Tuning a minibinder against a Mucilaginibacter DUF4488 protein

Our target is a DUF4488 domain-containing protein from Mucilaginibacter.

Target sequence: MKKAYLTIILLACIAASVSAQKLEKPNIDKIKGDTTWQTSDERIYTQLGLVTARLLYTHMEKIGKSYVLVLKIDNMNGPRIFSIGAENITNIKFTDNSVINLSPTVGGDSHVTYNTEANRIINLVFYSLEKEDIETLRTKSISIVRIATTGAANFDYEIKPKNADLIKKELDLILTK

Starting binder sequence: YKLEMEKIEEEFKGAGIKELRKAYEKYAEKYREAYEKGLISKKEYEELVEELRETYEKGYMEKAREAIREKLEQ

Everything we say about binding, structures and outcomes alike, comes from computational prediction rather than measurement.

We begin with E46K+Q74N, which is predicted to impair binding. Glu46, on the binder's third helix, hydrogen-bonds to target Thr116. Lysine merely rests against that threonine, though it finds a salt bridge with target Glu117. Nearby, binder Glu50 loses its salt bridge to target Arg120. Position 74, in the binder's tail, makes no lasting contact either way, so suspicion falls on 46, but the swaps are not tested apart. The starting design remains the parent, the one we build on.

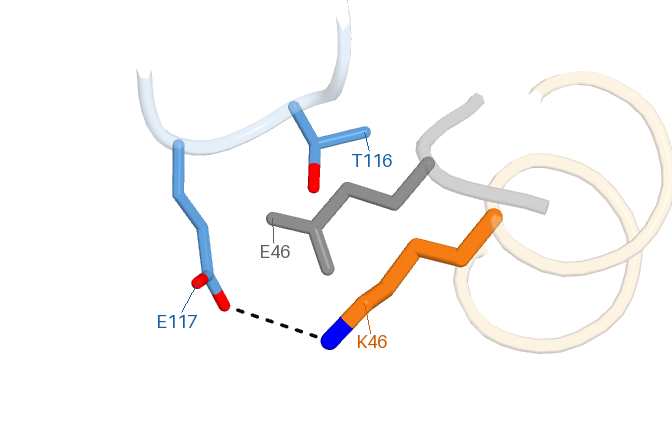
E46K beside target Thr116 and Glu117, with the old side chain in gray, the new one in orange and target residues in blue. Throughout, dashed lines are the polar contacts of just the one model drawn; only those that persist from model to model count as bonds in the text.

With E73N, predicted affinity is essentially unchanged. Glu73, at the end of the third helix, forms a salt bridge with target Lys32, and asparagine lets it go. Charge pairs at the edge of an interface are often worth little, since water satisfies both partners. We keep the parent.

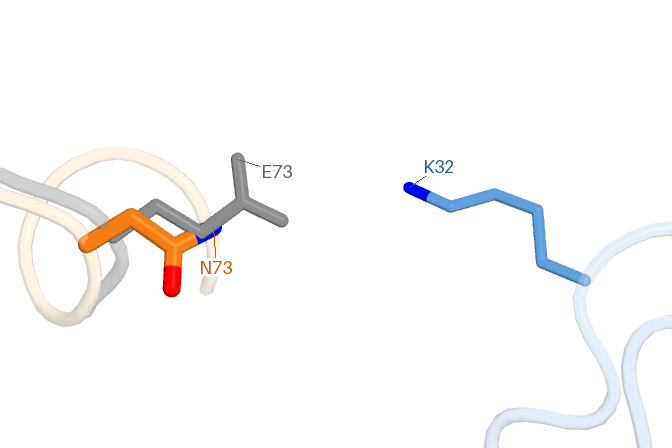
E73N with target Lys32.

Next comes A67V+L72N, and the modelled interaction gets stronger. Both sit late in the third helix. Ala67 only grazes target Val106, whereas the larger valine packs against it. Leu72 leans on target Ser66, while asparagine hydrogen-bonds to that serine and to the backbone of target Ile63, and lies against target Lys65. An amide seems well suited to this polar turn, although either swap could supply the gain. This design becomes the parent.

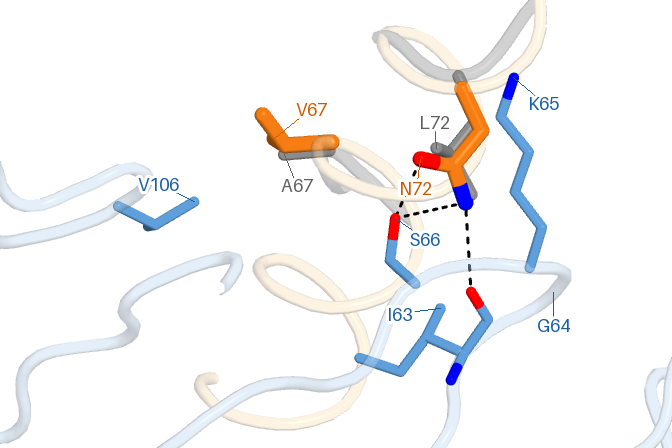
A67V+L72N with target Ile63, Gly64, Lys65, Ser66 and Val106.

Y56V+A64V is expected to reduce affinity. In the middle of the third helix, Tyr56 packs against target His111, and valine is too short to reach it. Binder Tyr24 loses its contact with that histidine too. At 64, valine touches the same target residues as alanine, Val106 and Phe126. The uncovered histidine is a plausible cause, though crowding at 64 is possible. Neither swap is kept.

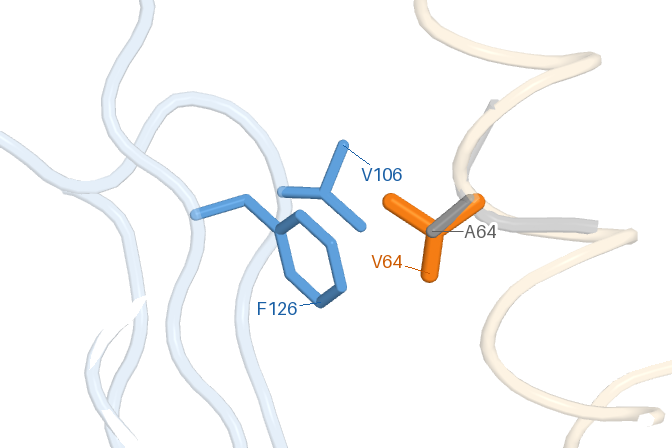
A64V with target Val106 and Phe126.

For V67I+R69N, predicted affinity holds steady. Isoleucine packs on target Val106 just as valine does. Two residues along the helix, Arg69 gives up a hydrogen bond to target Thr36, and asparagine only brushes target Ile63 and Gly64. Unless the effects cancel, neither the extra carbon nor that bond matters much. The parent stays.

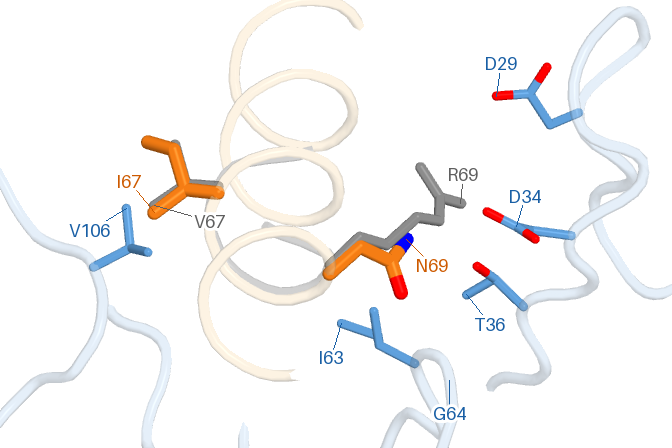
V67I+R69N with target Asp29, Asp34, Thr36, Ile63, Gly64 and Val106.

E73N returns on the current parent and leaves the modelled interaction about as strong. The salt bridge to target Lys32 disappears again, reinforcing the idea that it is dispensable. The swap is not carried forward.

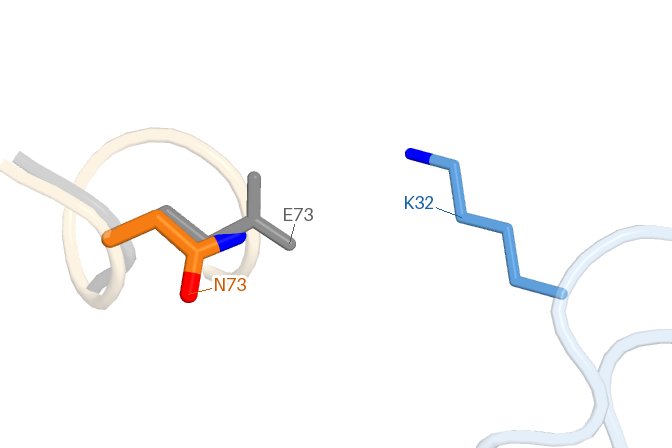
E73N with target Lys32.

Now take I68L+N72L, where predicted affinity falls sharply. Binder Ile68 sits in a hydrophobic patch formed by target Ile63, Val68, Val106 and Phe126. Leucine has the same size but branches differently, and it trades target Val68 for Thr105. At 72, leucine cannot make either of asparagine's hydrogen bonds. Farther off, binder Arg21, Tyr24 and Glu57 each lose a packing contact. A poorer fit in the patch and the lost bonds may both contribute, and we discard the pair.

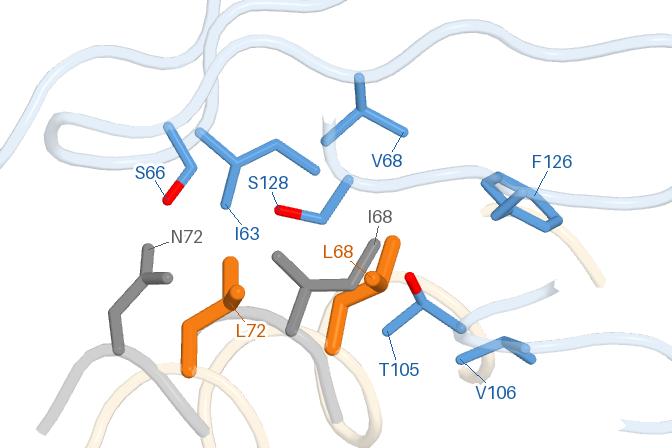
I68L+N72L with target Ile63, Ser66, Val68, Thr105, Val106 and Phe126.

Y45W+I68G is predicted to impair binding severely. The complex cannot be modelled with confidence, so we can only describe what is taken away. Tyr45, early in the third helix, hydrogen-bonds to the backbone of target Tyr114 and packs on target Thr116, and tryptophan is bulkier and lacks that hydroxyl. Glycine at 68 removes the side chain that fills the hydrophobic patch, and it tends to destabilize helices. Either could be responsible, and the parent stands.

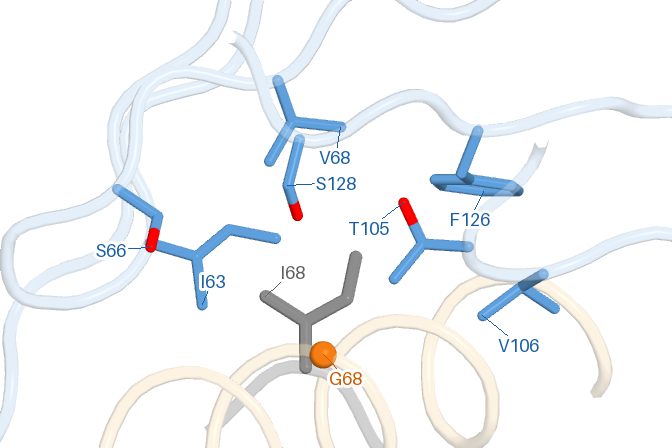
I68G with target Ile63, Ser66, Val68, Thr105, Val106 and Phe126.

With N72L+E73D, predicted affinity is lower. Aspartate preserves the salt bridge to target Lys32. Leucine lies against target Gly64 and Ser66 but forfeits the hydrogen bonds to that turn. Since position 73 has already tolerated losing its charge, losing Asn72 is the likelier explanation. We keep neither swap.

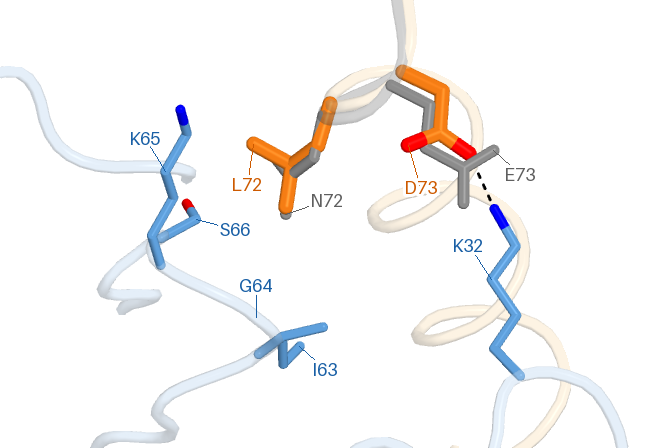
N72L+E73D with target Lys32, Ile63, Gly64, Lys65 and Ser66.

Under Y60G, the modelled interaction gets weaker. Tyr60, midway along the third helix, packs on target Leu124 and Phe126 and hydrogen-bonds to the backbone of target Gly107. Glycine does none of this and may loosen the helix as well. This position appears to need a side chain that reaches the target, so the parent is retained.

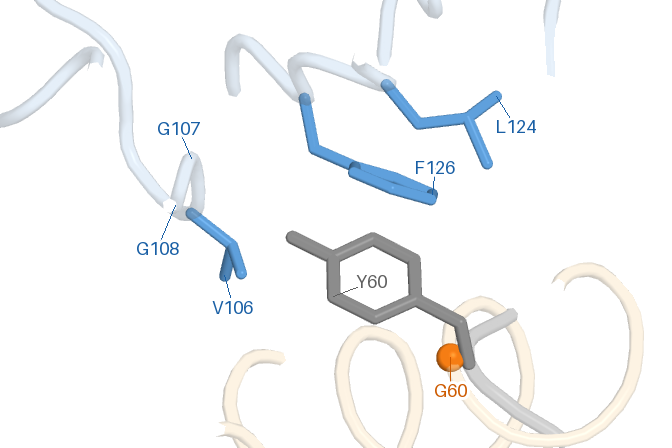
Y60G with target Val106, Gly107, Gly108, Leu124 and Phe126.

At the same position, Y60K is expected to enhance affinity. Lysine gives up target Phe126 but still packs on Leu124 and bonds to the Gly107 backbone. It adds hydrogen bonds to target Asn123 and the backbone of Leu124. Binder Glu46 also gains a bond to target Asn115, while binder Tyr24 loses one to target Thr113. We can infer that a flexible chain tipped with a hydrogen-bond donor serves this site better than a ring. This design is our new parent.

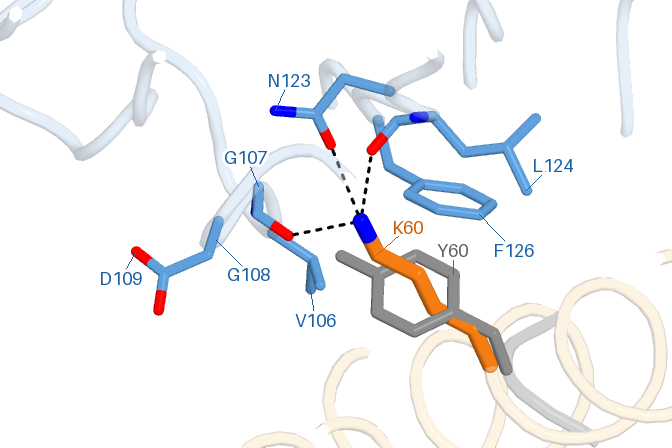
Y60K with target Val106, Gly107, Gly108, Asp109, Asn123, Leu124 and Phe126.

Predicted affinity falls with Y45F+N72L. Phenylalanine packs on target Asn115 and Thr116 but, lacking the hydroxyl, cannot bond to the backbone of target Tyr114. Its neighbour, binder Glu46, loses hydrogen bonds to target Asn115 and the Thr116 backbone. Leu72 again drops the bonds to target Ile63 and Ser66. Because N72L keeps appearing in designs predicted to be weaker, we cannot say how much the hydroxyl matters. Both swaps are set aside.

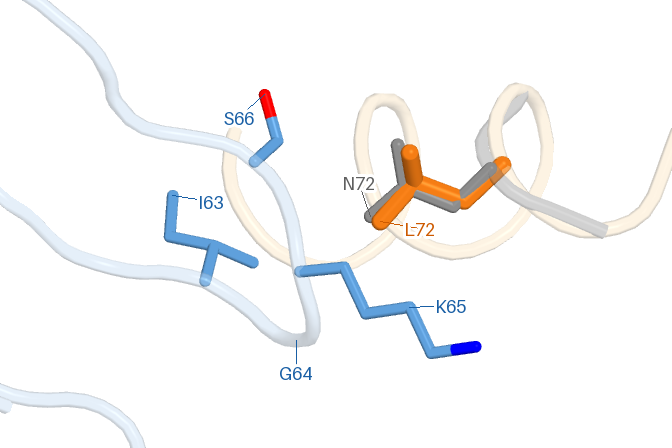
N72L with target Ile63, Gly64, Lys65 and Ser66.

Moving to the binder's second helix, Y24R is predicted to impair binding greatly. Tyr24 packs on target His111 and Val112 and bonds to the Val112 backbone. Arginine keeps the bond and the histidine contact but loses the packing on Val112. Binder Arg21 also lets go of target Asp109 and Ser110. The flat ring may help seat this helix against the target strand, although the size of the drop is hard to explain from contacts alone. Tyrosine stays.

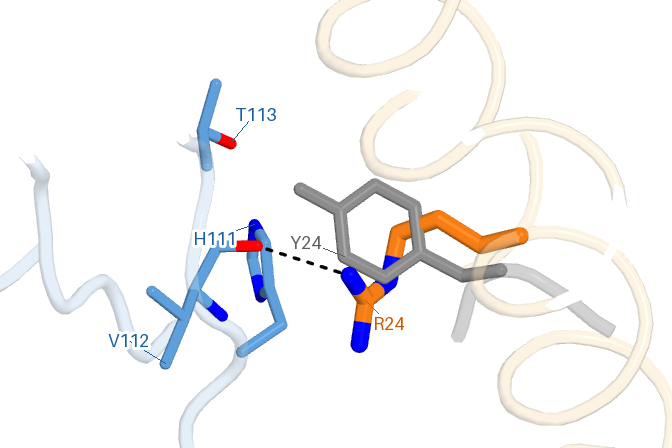
Y24R with target His111, Val112 and Thr113.

For E57K, predicted affinity is far lower. Glu57, in the middle of the third helix, forms a salt bridge with target Lys72, hydrogen-bonds to target His111, and packs on both His111 and Leu124. Lysine loses all of that and puts a positive charge near target Lys72, which already has binder Arg53 close by. Repulsion probably compounds the lost contacts. The parent is unchanged.

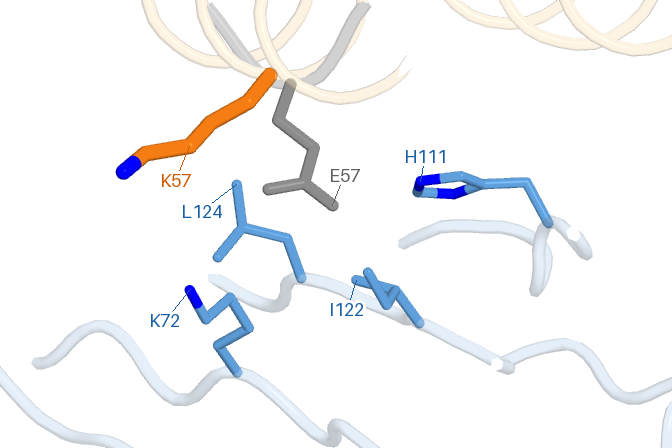
E57K with target Lys72, His111, Ile122 and Leu124.

R32Q has no appreciable effect on predicted affinity. On the second helix, arginine and glutamine alike only skim target Tyr114, so there is little to gain or lose. We stay with the parent.

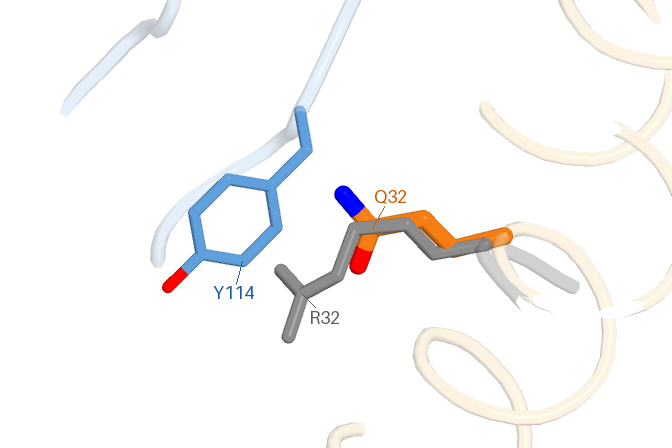
R32Q with target Tyr114.

With E73D alone, the modelled interaction is much the same. This time the shorter aspartate does not hold the salt bridge to target Lys32. That supports our reading that leucine was the problem in N72L+E73D, though the parent now differs. The swap is not kept.

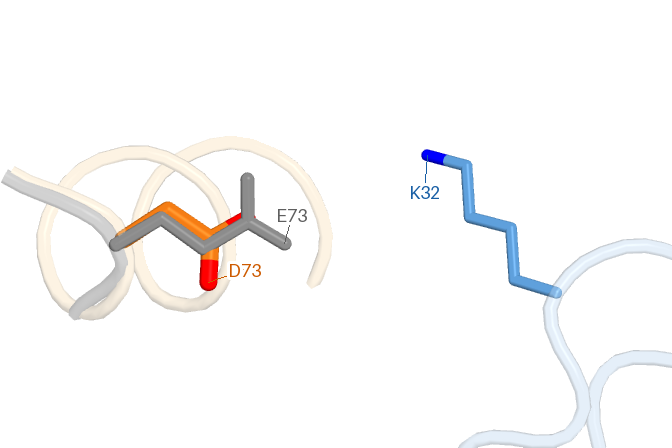
E73D with target Lys32.

K60R leaves predicted affinity about level. Arginine reproduces lysine's contacts with target Gly107, Asn123 and Leu124, and adds a hydrogen bond to the backbone of target Asp109. Either long, positive donor seems to suit the site, and the extra bond brings no clear benefit. Lysine remains.

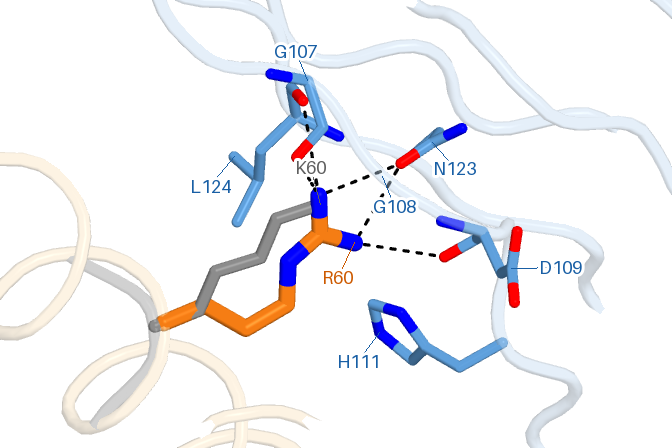
K60R with target Gly107, Gly108, Asp109, His111, Asn123 and Leu124.

R21Q+E50P is expected to reduce affinity markedly. On the second helix, glutamine does what Arg21 does, packing on target Asp109 and bonding to the backbone of target Ser110. On the third, proline erases Glu50's salt bridge to target Arg120 and its hydrogen bond to target Asn115, and binder Glu46 loses bonds too. Proline also lacks the backbone hydrogen that a helix needs, making it the likelier culprit, though it is not tested alone. We drop both.

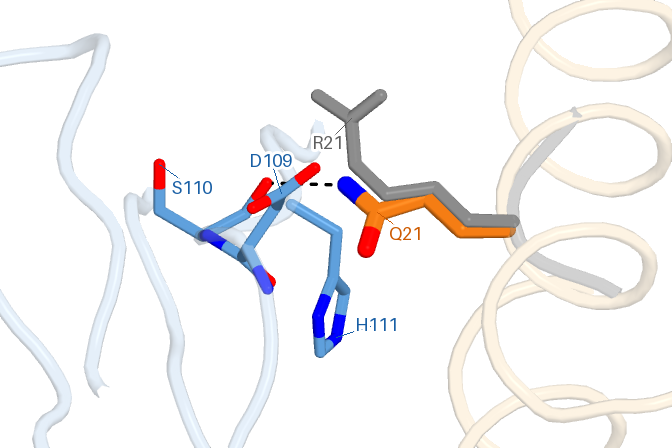
R21Q with target Asp109, Ser110 and His111.

The best design overall therefore carries Y60K+A67V+L72N. Its predicted affinity is far higher than that of the starting binder, and its interface is modelled with confidence.

Final binder sequence: YKLEMEKIEEEFKGAGIKELRKAYEKYAEKYREAYEKGLISKKEYEELVEELRETYEKGKMEKAREVIREKNEQ

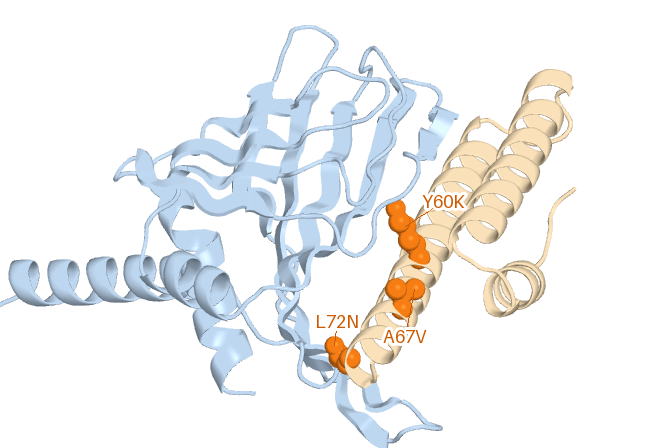
The whole final complex, with the target in pale blue, the binder in pale orange and the side chains that differ from the start as orange spheres.

So what does this target want? The predictions favor a binder that lays its third helix along the target's strands, supported by the second helix. The clearest evidence comes from single swaps. These favor tyrosine at binder position 24 against target His111 and Val112, glutamate at 57 facing target Lys72, and lysine or arginine at 60 to donate hydrogen bonds around target Gly107, Asn123 and Leu124.

With less certainty, because the swaps come in pairs, the predictions favor asparagine at binder position 72 for the turn from target Ile63 to Ser66, isoleucine at 68 in the hydrophobic patch, and valine or isoleucine at 67 against target Val106. They also lean toward keeping the binder's Tyr45, Glu46 and Glu50 by the target's Tyr114 to Arg120 stretch, along with its Tyr56 and Ala64. Binder positions 32 and 73, and probably 69, look forgiving.

What the predictions disfavor is arginine at binder position 24, a positive charge at 57, leucine at 72, and glycine or proline at the contact positions tried in the third helix.